# Side-chain edits in a minibinder against a ketoreductase domain-containing protein

The target is a ketoreductase (KR) domain-containing protein from Eurotiomycetidae, possibly a single domain of it, and the binder is a 91-residue miniprotein.

Target sequence: MGGTEDGRKSVLITGCSPGGIGNSLAREFHRNGLRVFATARDAKTIEDLASIGVETLSLTVDDEKSVRQCFEDIKGKLGEKGLDYLVNNA

Starting binder sequence: MSEKLRRLLEGFDRGNLQGIKEIIIPFDDIKDFEEFSEAIKDLADISKEYKGIISITLLISNEEFIEKAKKYLESKGFKTTRSGSILKFRR

A model of the two together, with the target as the first chain:
């Protein structure tokens, strides 16, 4: 798990349900070496992405508690690096 | 659309993460030009409001829409670059 040695640029993608552009972008960014945080309202709906190694999180954009929790989780994973890209798809 | 993006940016600011540098927005689901135009105006405002954002990248397949967005953003003083269906703009 060498997360602290990770030099990859990071991207958060909202709205990654299968069949949509967000799911496709998550796969493409992952294949190109980015650290992808893919989200859906319920992360269990995007286990297809988890199965290939994409990091998945639940995010309901209209729910302030959900947004806060999601960013706290991401901050815990990234530490001081910060998030490089946001794909606003949801 | 801009309301959801503002909520994400506010959550990010309150979380004290290093600033989001680039935002990518797919636009292919918007068919109505008036809706598209309002979204572009809102994004221009967001770019000026959130200083941590370096650039915004728009994915726009409609040729007429992408050219009109480019001209509008340039008229507001933004620097733009276009590559095919990709339009990037910054202050």
């Amino acid at each position: 798990m060498g997360g602290t040695e990770d030099g990859r640029k990071s991207v958060l993608i909202t709205g990654c349900s299968p069949g949509g552009i967000g799911n496709s972008l998550a796969r493409e960014f992952h294949r190109n070496g980015l650290r992808v945080f893919a989200t859906a309202r319920d992360a269990k709906t995007i286990e297809d992405l988890a199965s290939i190694g994409v990091e998945t999180l639940s995010l309901t954009v209209d729910d302030e508690k959900s947004v806060r929790q999601c960013f706290e989780d991401i901050k815990g994973k990234l530490g001081e690096k910060g998030l490089d890209y946001l794909v606003n798809n949801a | 659309m801009s309301e959801k993006l503002r909520r994400l940016l506010e959550g990010f600011d309150r979380g004290n993460l290093q600033g989001i540098k680039e935002i990518i927005i797919p636009f292919d689901d918007i068919k109505d030009f008036e809706e598209f135009s309002e979204a572009i105006k809102d994004l221009a405002d967001i770019s000026k409001e959130y200083k941590g954002i370096i650039s915004i990248t728009l994915l726009i397949s409609n040729e007429e829409f992408i050219e009109k967005a480019k001209k509008y953003l340039e008229s507001k003083g933004f620097k733009t670059t276009r590559s095919g269906s990709i339009l990037k703009f910054r202050r």

The site combines a target strand (Y85 to N88) with neighbouring helices and loops. Binder strand 1 pairs with that strand through the backbones of E22 and I24, while I24 and P26 together cover target I21, F29, V87 and N89. Binder helix 1 sets L8 and F12 against a hydrophobic patch formed by target V61, V67, F71, L83 and L86. Binder R7 and K21 form salt bridges with target D62 and D84, respectively.

All structures and outcomes here are model predictions, with no experimental test behind them. Each candidate is built from and compared with the current lead, initially the starting design. Edits always refer to binder residues.

1. With M1->R and F12->M, predicted binding is essentially unchanged, and neither edit is kept. The first binder residue only grazes target N88 in either form. In helix 1, methionine retains the contact that phenylalanine makes with target F71 but gives up target L83. A flexible hydrophobic chain appears able to replace much of the ring's packing.

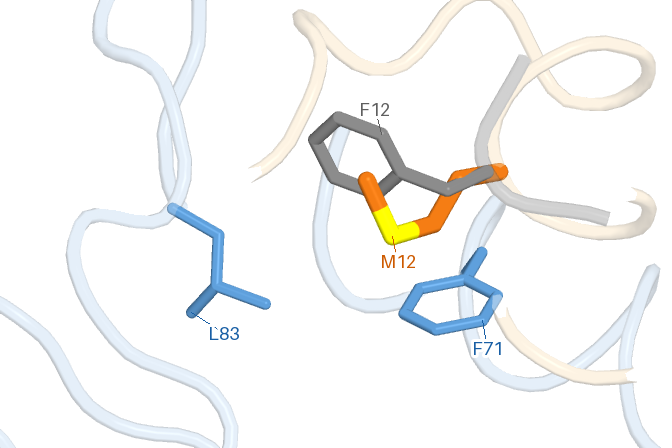
F12->M beside target F71 and L83, with the old side chain in gray, the new one in orange and target residues in blue. The close-ups each come from a single predicted structure, whose polar contacts are dashed; only those that persist from model to model count as bonds in the text.

2. G11->M greatly improves predicted binding and gives the new lead. Glycine in helix 1 hardly reaches target V67 and F71, whereas methionine lies against both and against target R68. Binder F12 also gains target I74, although L8 loses target F71 and G15 its hydrogen bond to target K75. The added side chain probably fills a gap between the helices, and replacing glycine may also steady helix 1.

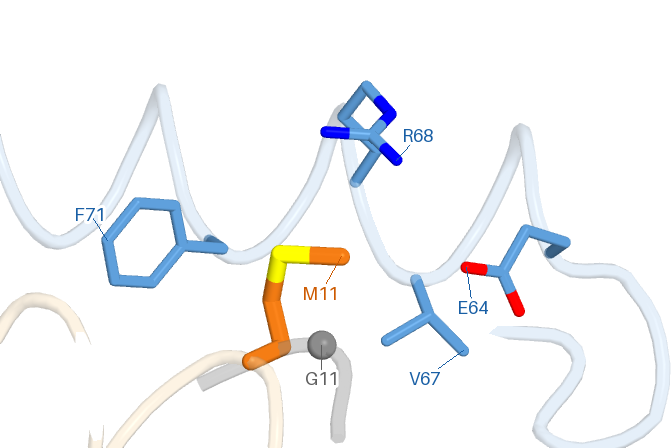
G11->M with target E64, V67, R68 and F71.

3. The candidate carrying K4->R and L8->V strongly underperforms in silico and is dropped. In the current lead, both helix 1 residues contact target V61, and L8 also reaches target L86. The edited binder cannot be placed reliably. Valine is shorter than leucine and less suited to a helix, a plausible cause, but its effect cannot be separated from that of the arginine.

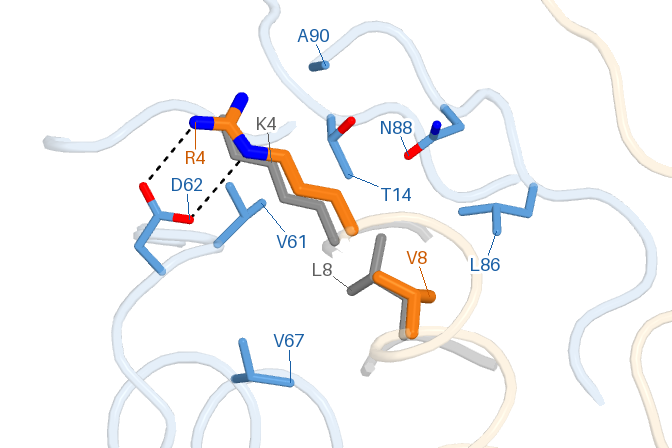
L8->V and K4->R with target T14, V61, D62, V67, L86, N88 and A90.

4. L5->V reduces predicted binding and is not retained. Leucine in helix 1 rests against target N88, while valine finds no consistent partner. The binder shifts: K4 and L8 lose target V61 and R7 loses target V67, although R14 gains target E64 and P26 gains target V87. Leucine's extra reach may help seat the helix.

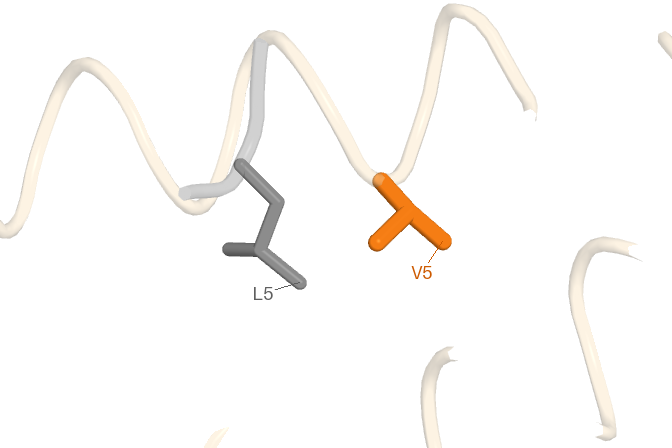
L5->V, with the old binder laid onto the new pose and no target residue near enough to draw.

5. After P26->A, the modelled interface deteriorates sharply, so proline stays. In strand 1 it contacts target I21 and N89, and with alanine no dependable binding arrangement emerges. The ring likely supplies both a compact nonpolar surface and a useful restraint on the backbone.

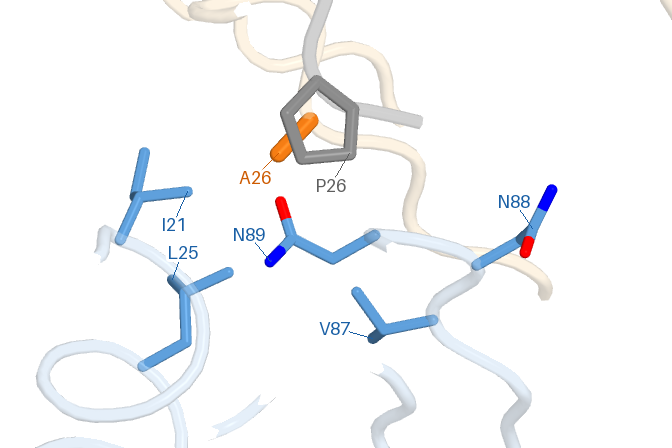
P26->A with target I21, L25, V87, N88 and N89.

6. F33->Y leaves predicted binding about the same, and the current lead stands. This helix 2 position has no persistent contact with the target as either residue, consistent with an added hydroxyl making little difference.

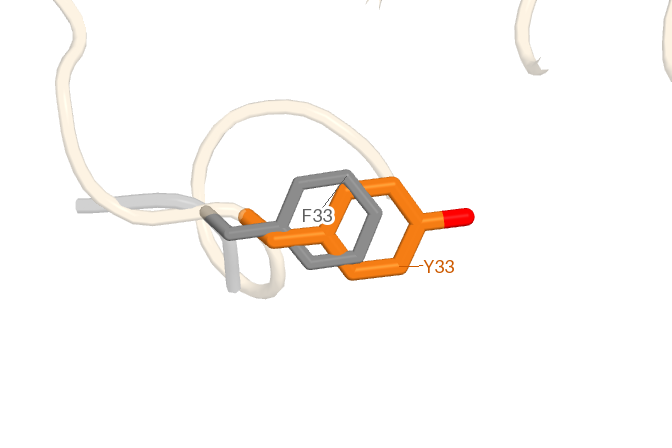
F33->Y, with no target residue close enough to show.

7. The I24->L candidate is expected to be a much weaker binder and is set aside. Leucine still meets target F29 and V87 and keeps the backbone pairing with target L86. However, its backbone hydrogen bond to target N88 is missing, and binder L8 loses target V61. Isoleucine branches at the beta carbon, which favors an extended backbone and may keep the paired strands aligned.

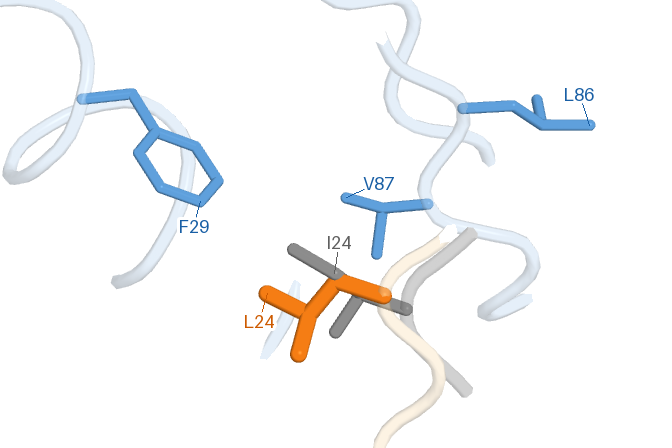
I24->L with target F29, L86 and V87.

8. I23->Y greatly reduces predicted binding and is not carried forward. This strand 1 isoleucine only brushes target L86, yet the tyrosine variant has no well-defined position on the target. Direct contacts do not explain the loss; the large ring may disturb the binder's own packing.

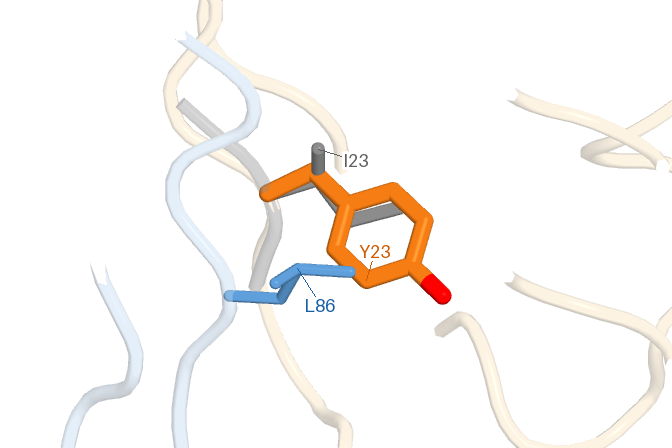
I23->Y beside target L86.

9. Combining I20->S and E22->N makes the modelled interface deteriorate severely, and both edits are discarded. In the current lead, loop residue I20 lies against target L83, Y85 and L86. Binder E22 contacts target Y85 and pairs through its backbone with target D84 and L86. The candidate yields no trustworthy complex. Replacing a hydrophobic contact with a small polar serine could contribute, but this pair does not isolate it.

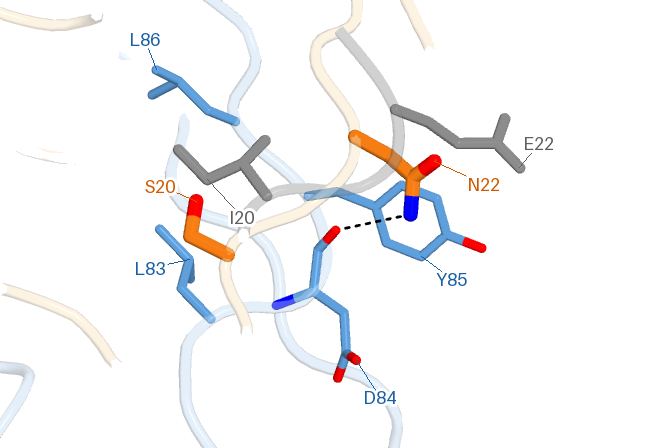
E22->N and I20->S with target L83, D84, Y85 and L86.

10. With G15->V and I25->V, the candidate outperforms the current lead in silico by a wide margin and replaces it. Where glycine in helix 1 scarcely meets target F71, V15 contacts target F71 and E72 and makes a backbone hydrogen bond to target K75. Binder position 25 stays marginal to target N88. Elsewhere, L8 regains target F71, R14 forms a salt bridge with target E64, and Q18 gains backbone pairing with target L83, while losses include E22's pairing with target D84. The contacts suggest V15 as the main contributor, though neither edit is tested alone.

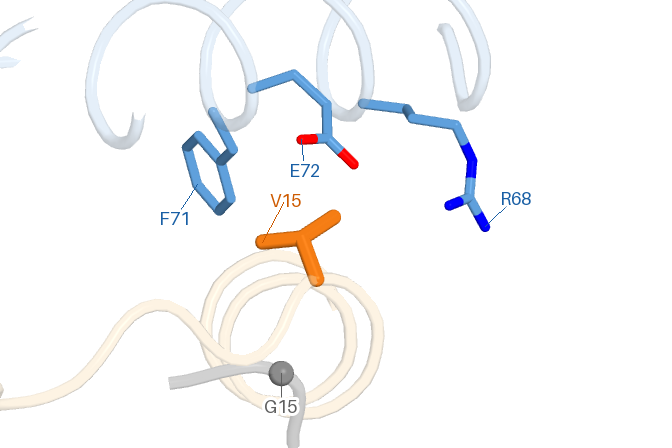
G15->V with target R68, F71 and E72, the old binder laid onto the new pose.

11. Pairing L8->T with L59->F sharply reduces predicted binding, and the lead is retained. Binder L8 nestles against target V61, V67 and F71, whereas the smaller, polar threonine only skims target F71 and L86. In binder strand 2, phenylalanine largely loses the contact that L59 makes with target L25. Both edits thin the hydrophobic packing, so either could be responsible.

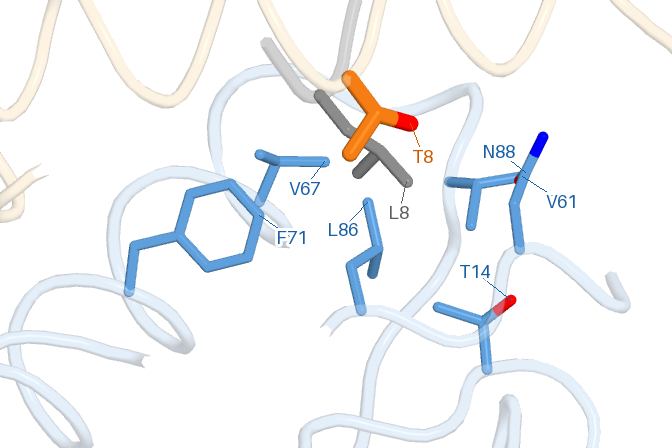
L8->T with target T14, V61, V67, F71, L86 and N88.

12. M1->D together with P26->N is expected to give a far weaker binder, and neither is adopted. Binder D1 gains a backbone hydrogen bond to target N88, and N26 hydrogen-bonds to target N88 and N89. However, proline's packing against target I21 and V87 disappears, and L8 loses target V61. Polar groups must shed water to bond, so the new hydrogen bonds may not repay the lost nonpolar contact. The share due to D1 is unresolved.

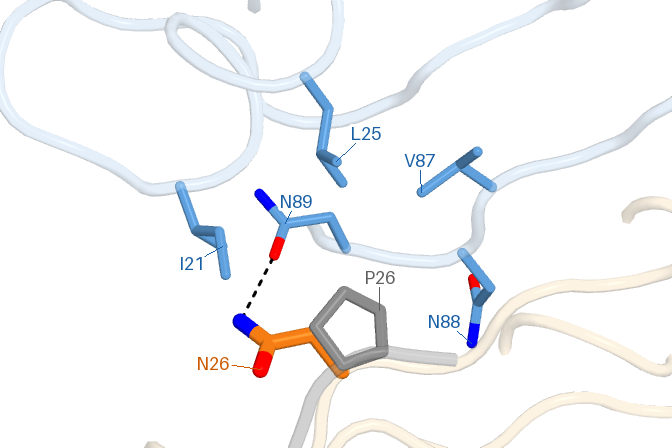
P26->N with target I21, L25, V87, N88 and N89.

13. The N16->Q candidate underperforms in silico, so asparagine remains. This loop residue makes only glancing contact with target K75 at either length, and binder F12 even gains target L86. The contacts do not account for the decline.

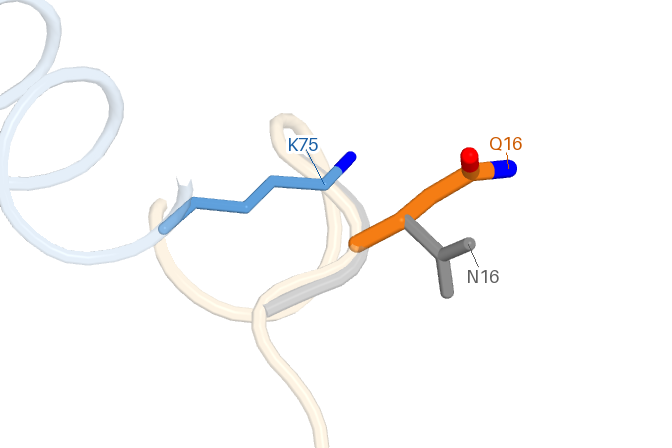
N16->Q beside target K75.

14. With F12->L and P26->Y, the modelled interface deteriorates greatly, and the candidate is rejected. Leucine at binder position 12 keeps target F71 but loses target L12 and L83. Tyrosine at position 26 keeps target I21 and reaches target L25, giving up target V87 and N89. The result fits a preference for proline's shape beside the target strand, although the helix edit may also contribute.

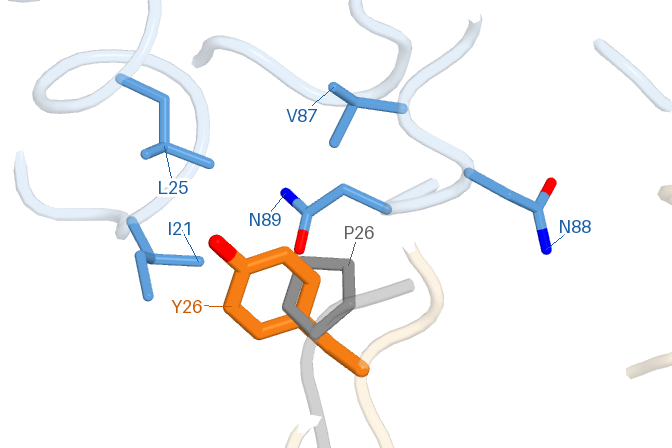
P26->Y with target I21, L25, V87, N88 and N89.

15. I24->M leaves predicted binding much reduced and is not kept. Methionine preserves backbone pairing with target L86 and N88 and contact with target V87, but exchanges target F29 for L25. Hydrogen bonding alone therefore does not explain the preference for isoleucine. Both methionine and leucine lack its beta branch, suggesting that shape and strand preference matter.

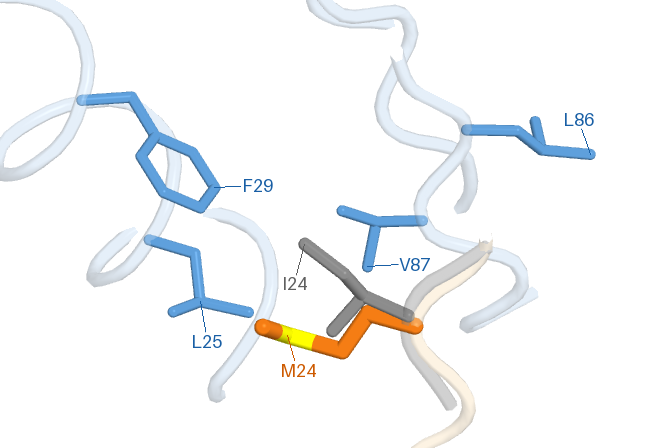
I24->M with target L25, F29, L86 and V87.

16. I20->V improves predicted binding, and this candidate becomes the current lead. The shorter loop residue keeps target L86 and trades target L83 for Y85. The backbone bonds from binder positions 18 and 20 to target L83 are lost, as are the contacts of L17 with target F71 and I24 with target F29. These changes do not readily explain the gain; valine may let the loop settle with less strain.

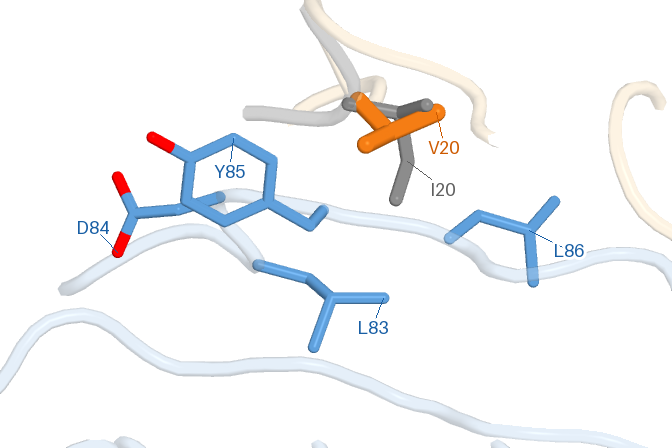
I20->V with target L83, D84, Y85 and L86.

17. E22->N on its own is expected to give a weaker binder, and glutamate stays. Both residues contact target Y85 from strand 1 and pair with the backbone of target L86, so the contacts offer no explanation. The lost charge or asparagine's poorer fit to strands could be involved.

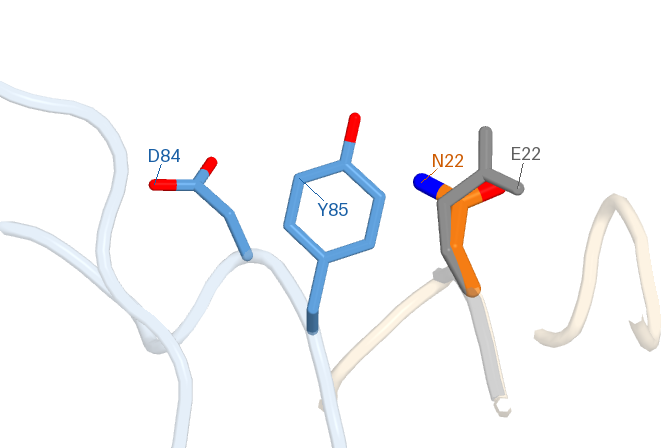
E22->N with target D84 and Y85.

The best design overall is candidate 16, which carries G11->M, G15->V, I20->V and I25->V. Its predicted binding is greatly improved over the starting design, and its interface is modelled with confidence.

Final binder sequence: MSEKLRRLLEMFDRVNLQGVKEIIVPFDDIKDFEEFSEAIKDLADISKEYKGIISITLLISNEEFIEKAKKYLESKGFKTTRSGSILKFRR

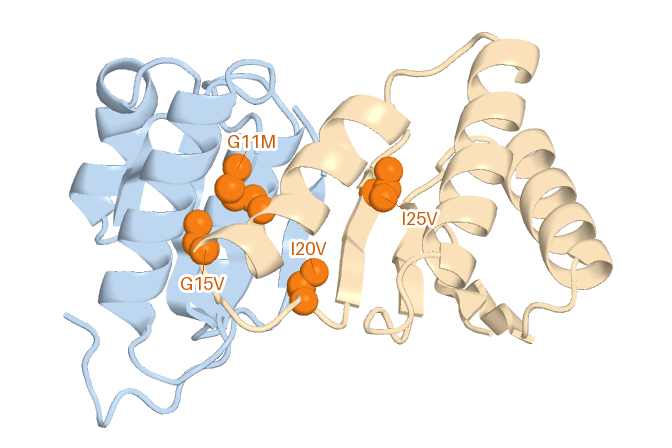
The final complex, with the target in pale blue, the binder in pale orange and side chains that differ from the start as orange spheres.

The predictions favor a binder that presents a hydrophobic helix face to the patch around target V61, V67 and F71. Binder L8, M11, F12 and V15 form that face, with methionine in place of glycine at position 11 the clearest individual gain. Leucine is preferred to valine at position 5, beside target N88. At the rim, binder R7 and R14 supply positive charges for target D62 and E64, though neither is probed by an edit.

Along the target strand, the predictions favor backbone pairing with target L86 and N88, supported by particular side chains: a compact valine at binder position 20, glutamate over asparagine at 22, beta-branched isoleucine at 24 and proline at 26. They argue against tyrosine at 23, glutamine at 16, leucine or methionine at 24, and trading proline's nonpolar packing for hydrogen bonds. Shorter or polar residues at 8 and serine at 20 also look unfavorable, although that evidence comes only from paired edits.